# Shaping a minibinder against a Fusobacteriota redox protein

Target, a C_GCAxxG_C_C family redox protein: MKDRALNNYKNGCNCAQAILKTFSQQLEIDDETAMKLASGLGVGMYSGETCGAVSAAFIALGLKYGGSDKGKAKEVFKRVKEYENLFKEKNISMNCKELKSVHKRDCRELVQDSAGILEELL

Starting minibinder, 81 residues: NWLVGLAEDAENPNQALEAAIVIIDETRRALREGTYDARADREAVEAGLRALDRFFSPEDGDELADELRRQLRDVLRQLPQ

The site combined nonpolar patches around target V43, Y46 and C96, exposed backbone between Y9 and C13, and charged residues including K97, K100 and R108. The binder approached it with its first two helices and their connecting loop. All structures and changes in binding described here were computed, not measured.

## 1. E18R

Binder E18, in helix 2, lay against target Y46 and hydrogen-bonded to it. Replacing it with arginine reduced predicted binding. The candidate could not be positioned reliably, so its contacts were uncertain, although arginine cannot accept hydrogen bonds as glutamate does.

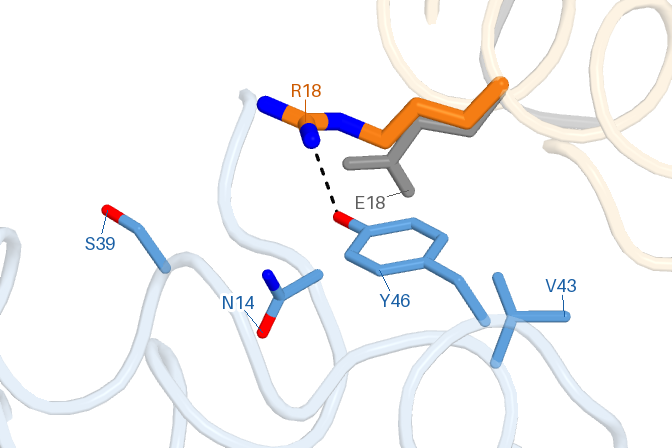
E18R near target N14, V43 and Y46, with the old side chain gray, the new one orange and target residues blue. Only one of the repeated predictions is pictured each time, with dashes for its possible hydrogen bonds; a bond that most other predictions lack is treated as absent in the text.

## 2. N12M

In the binder's loop, N12 touched target G12 and hydrogen-bonded to the backbone of Y9 and C13. With methionine, predicted binding was essentially unchanged. M12 gave up those bonds but lay along target K10, N11 and G12, which may have compensated. The starting design remained the current lead.

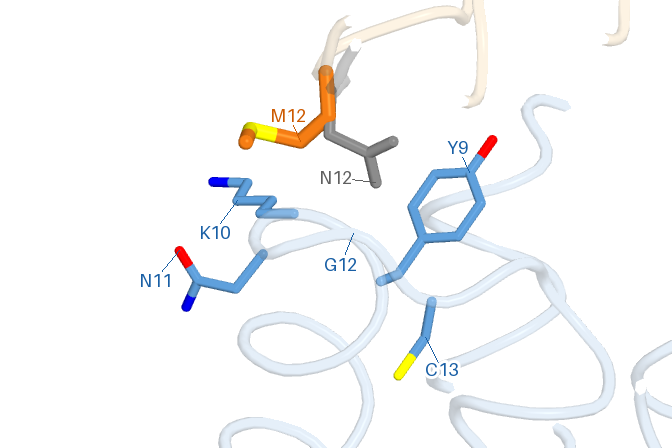
N12M beside target Y9 through C13.

## 3. T27I

Binder T27, in helix 2, had no lasting contact with the target. Isoleucine left predicted binding about the same. It did not engage the target either, and the replacement was set aside.

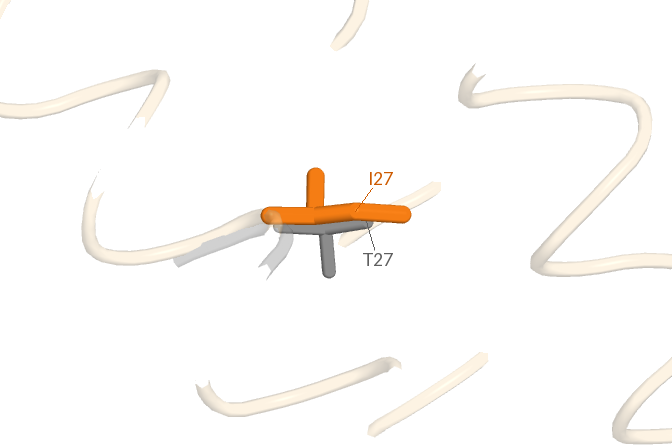
T27I, with no target residue near enough to draw.

## 4. A19V

Binder A19, also in helix 2, made no persistent target contact. Valine greatly improved predicted binding, and this candidate became the current lead.

V19 only grazed target V43, but binder L6 shifted from V43 to C96 and K100, and binder Q15 gained a hydrogen bond to target Y9. The branched side chain may have helped mainly by adjusting how the helices sat.

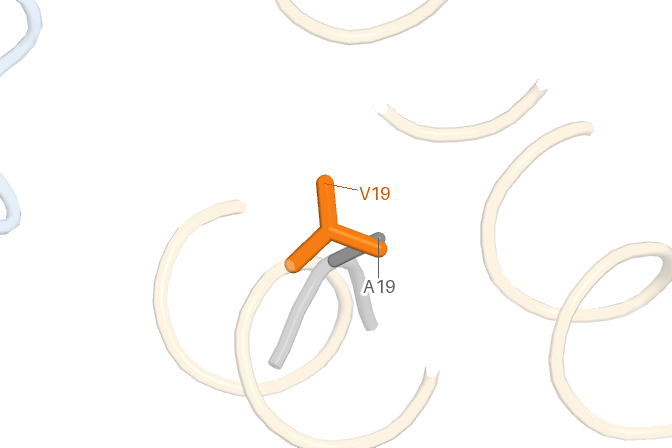
A19V, with no target residue within drawing range.

## 5. N12A

Binder N12 still hydrogen-bonded to the backbone of target Y9 and C13. Shortening it to alanine was expected to reduce affinity. A12 merely brushed the target, and hydrogen bonds from binder N14 to target G12 and binder Q15 to target Y9 also disappeared. Unlike methionine, alanine probably offered too little surface to offset the lost polar contacts.

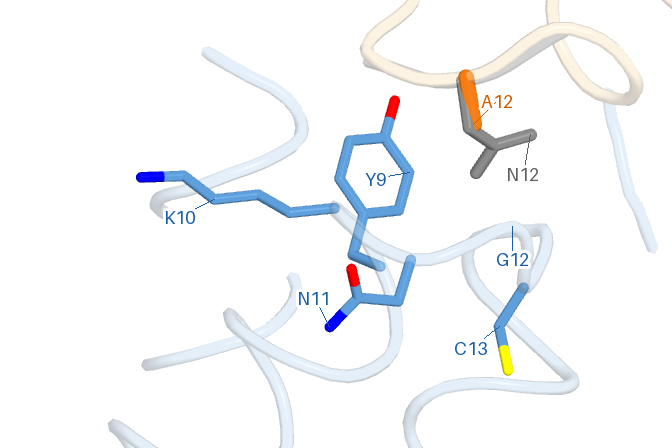
N12A alongside target Y9, K10, G12 and C13.

## 6. A40D

Binder A40, in helix 3, lay outside the interface. Predicted binding was roughly unchanged with aspartate. The new charge found no target partner, and the current lead stood.

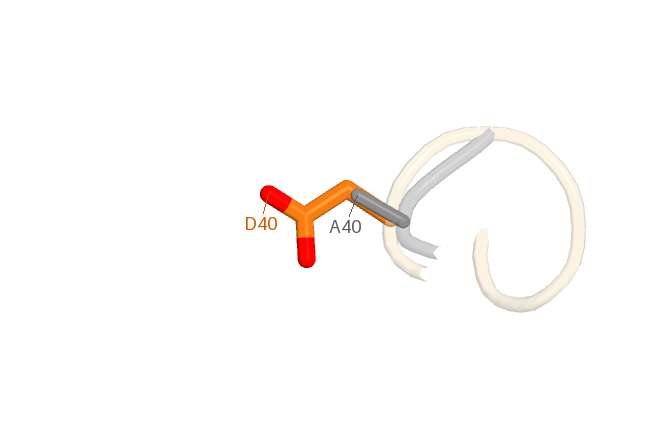
A40D, with no target residue close enough to show.

## 7. L6F

Binder L6, in helix 1, rested against target C96 and K100. Phenylalanine reduced predicted binding, even though it kept those neighbors and added V43 and C107. A rigid ring may have fitted this space less comfortably than leucine: touching more residues need not mean fitting better.

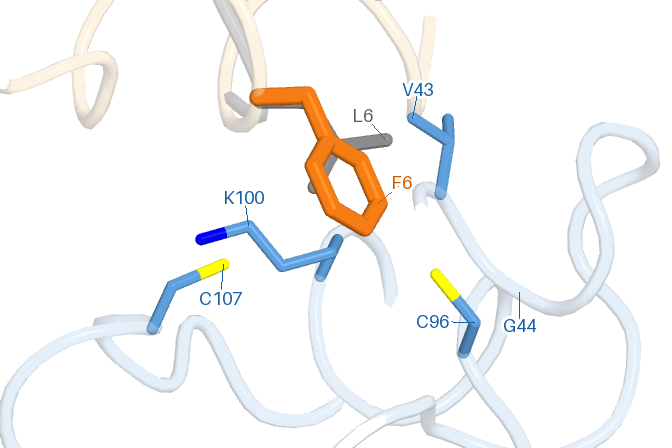
L6F among target V43, C96, K100 and C107.

## 8. E18R

In the current lead, binder E18 packed against and hydrogen-bonded to target N14 and Y46. Arginine, tried in this setting, was expected to reduce affinity sharply.

R18 still touched those residues, but without hydrogen bonds. Binder W2 also lost target V43, and binder Q15 lost a hydrogen bond to target Y9. Together with candidate 1, this suggested that the site preferred a shorter hydrogen-bond acceptor to a long, positive donor.

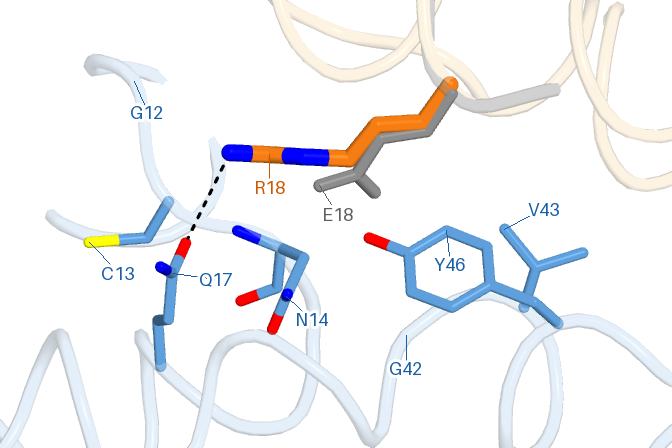
E18R near target N14, Q17, V43 and Y46.

## 9. W2A

Binder W2, in helix 1, spread across target V43, S47, G48, C96 and K97. Predicted binding was reduced with alanine. Of those partners, only K97 remained, and a new salt bridge between binder E26 and target K97 apparently could not make up for the broad indole ring.

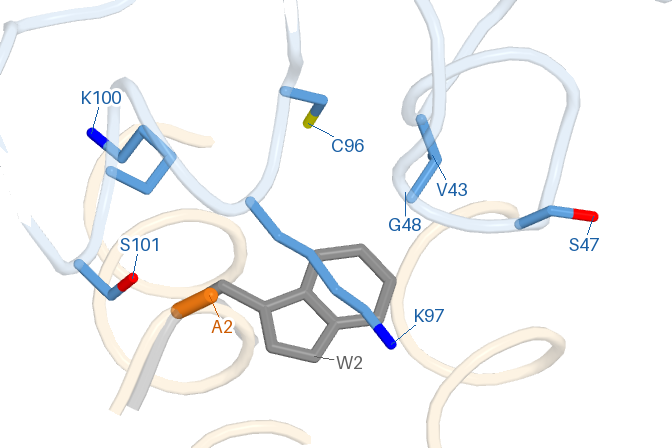
W2A facing target V43, S47, G48, C96 and K97.

## 10. F56L

Binder F56 sat in a loop with no stable target contact. Leucine was expected to enhance affinity, and it joined V19 in the current lead.

L56 did not engage the target, yet binder L6 regained target V43 and binder D9 settled against target D106. Altered packing within the binder might have been responsible, but the contacts did not establish a cause.

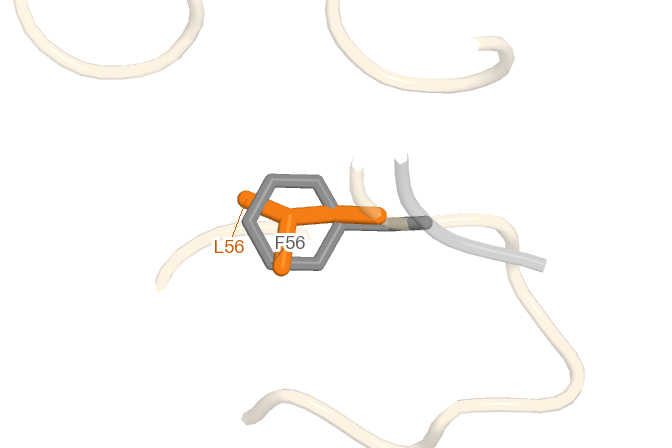
F56L, with no target residue near enough to appear.

## 11. N14L, I24V and L76A

Binder N14, in helix 2, hydrogen-bonded to the backbone of target G12, while I24 in helix 2 and L76 in helix 4 had no regular target contacts. Together, the replacements improved predicted binding, and all were carried into the current lead.

L14 traded the hydrogen bond for packing against target C13; V24 and A76 stayed out of the interface. The nonpolar contact may have helped, but no replacement was tested alone, so none could take the credit.

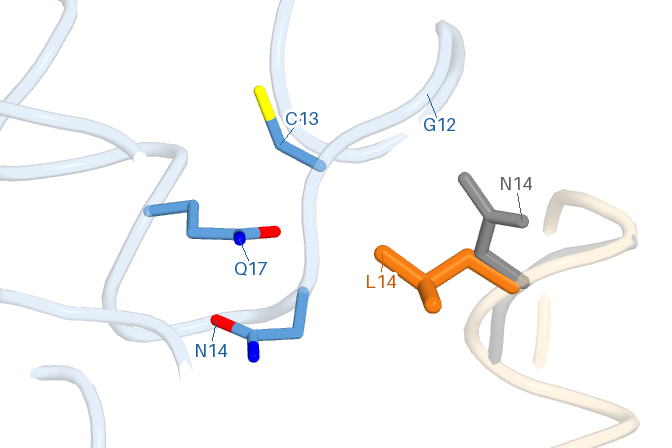
N14L beside target G12, C13, N14 and Q17.

## 12. G5Y, L6Y and E18L

Binder G5 skimmed target K100, L6 lay against V43, C96 and K100, and E18 hydrogen-bonded to target N14 and Y46. Replacing them together greatly reduced predicted binding.

Binder Y5 reached target K100, S101 and K104. Binder Y6 hydrogen-bonded to the V43 backbone and touched C107, but left K100. Binder L18 retained only packing against target Y46. An awkward ring at position 6 and lost hydrogen bonds at 18 would fit earlier candidates, though their effects could not be separated.

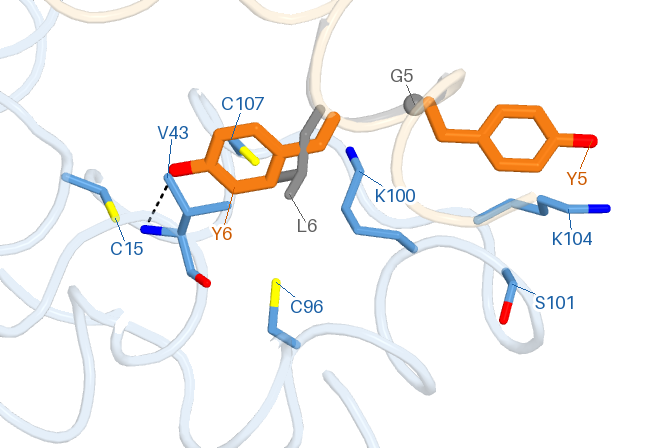
G5Y and L6Y near target V43, C96, K100, S101 and K104.

## 13. W2E

Binder W2 still covered the target patch formed by V43, S47, G48, C96 and K97. Glutamate was expected to reduce affinity substantially. E2 touched target K97 and K100 without forming a salt bridge, and made a backbone hydrogen bond with S101, while binder L6 lost target V43. As with alanine, the likely cost was uncovering a patch suited to a large nonpolar ring.

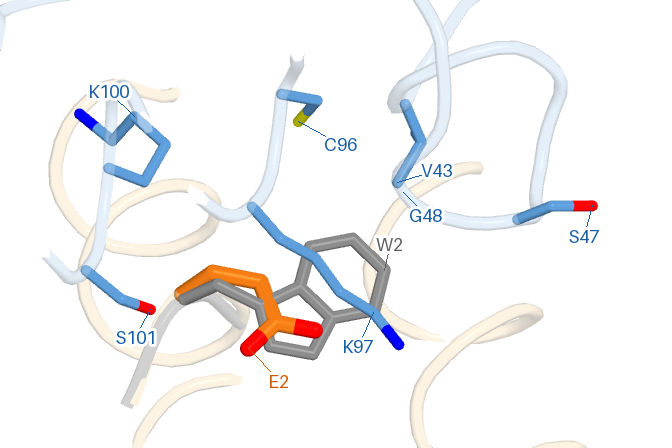
W2E near target V43, C96, K97, K100 and S101.

## 14. E11F

Binder E11, in the loop, lay against target Y9, K10 and R108 and formed a salt bridge with R108. Predicted binding was strongly reduced with phenylalanine.

F11 kept the same neighbors but could not pair with the arginine's charge. Binder D9 also lost its own R108 salt bridge and its contact with target D106, and binder L6 lost target V43. The glutamate may have steadied this whole stretch.

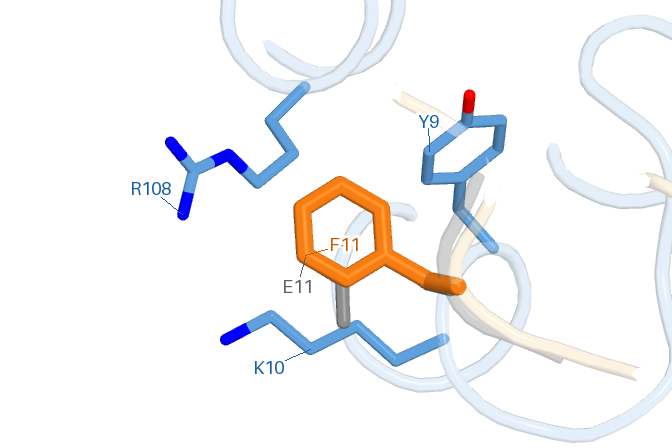
E11F against target Y9, K10 and R108.

## 15. L14H, Q15R and V22A

Along binder helix 2, L14 touched target C13, Q15 hydrogen-bonded to Y9 and the C13 backbone, and V22 packed against V43 and Y46. This combination was expected to reduce affinity.

Binder H14 moved to target G12 and hydrogen-bonded to Q17. Binder R15 touched target N14 but lost the glutamine's bonds, and A22 scarcely reached the valine's partners. Lost polar anchoring and thinner packing were both plausible causes, but neither was isolated.

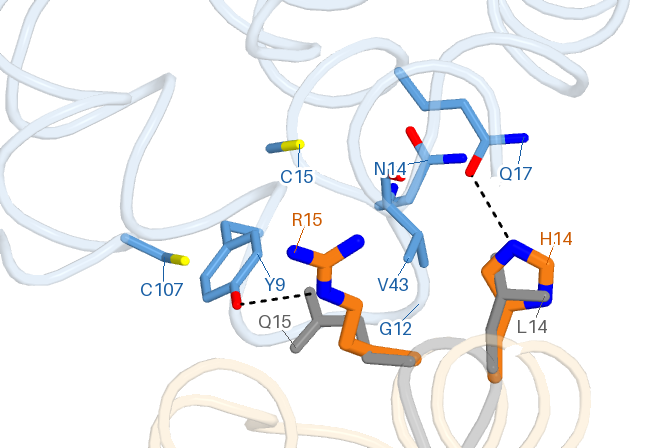
L14H and Q15R near target Y9, G12, N14 and Q17.

## 16. E11Y

The current lead retained the salt bridge between binder E11 and target R108. Tyrosine reduced predicted binding, though less severely than phenylalanine had. Y11 touched target Y9, K10 and R108, but the bridge vanished and binder L6 and D9 suffered the same losses as before. Missing negative charge probably hurt both candidates; the contacts did not explain their difference.

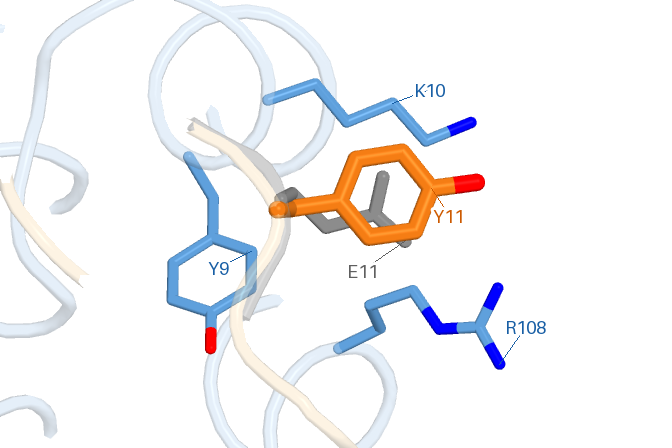
E11Y beside target Y9, K10 and R108.

## The final design and what the target favored

Candidate 11 was the best overall, carrying N14L, A19V, I24V, F56L and L76A. Its interface was modelled with confidence, and its predicted binding was greatly improved over the start.

Final sequence: NWLVGLAEDAENPLQALEVAIVIVDETRRALREGTYDARADREAVEAGLRALDRFLSPEDGDELADELRRQLRDVARQLPQ

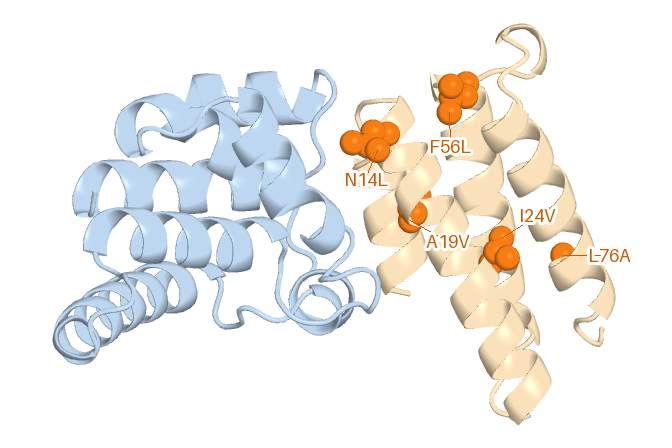
The final complex, with the target pale blue, the binder pale orange and side chains differing from the start as orange spheres.

The predictions favored a large aromatic at binder position 2, covering target V43, G48 and C96, and leucine beside it at 6. They favored glutamate at 11 to pair with target R108, and at 18 to hydrogen-bond with target N14 and Y46. Position 12 accepted asparagine or methionine along the target backbone. Binder D9, L14, Q15 and V22 completed the interface with salt bridges, hydrogen bonds and nonpolar packing, although none was varied alone.

At the edge of the interface and beyond it, the predictions favored valine at binder position 19 and leucine at 56, apparently through indirect effects. They argued against alanine or glutamate at 2, phenylalanine at 6, aromatic rings at 11, alanine at 12 and arginine at 18.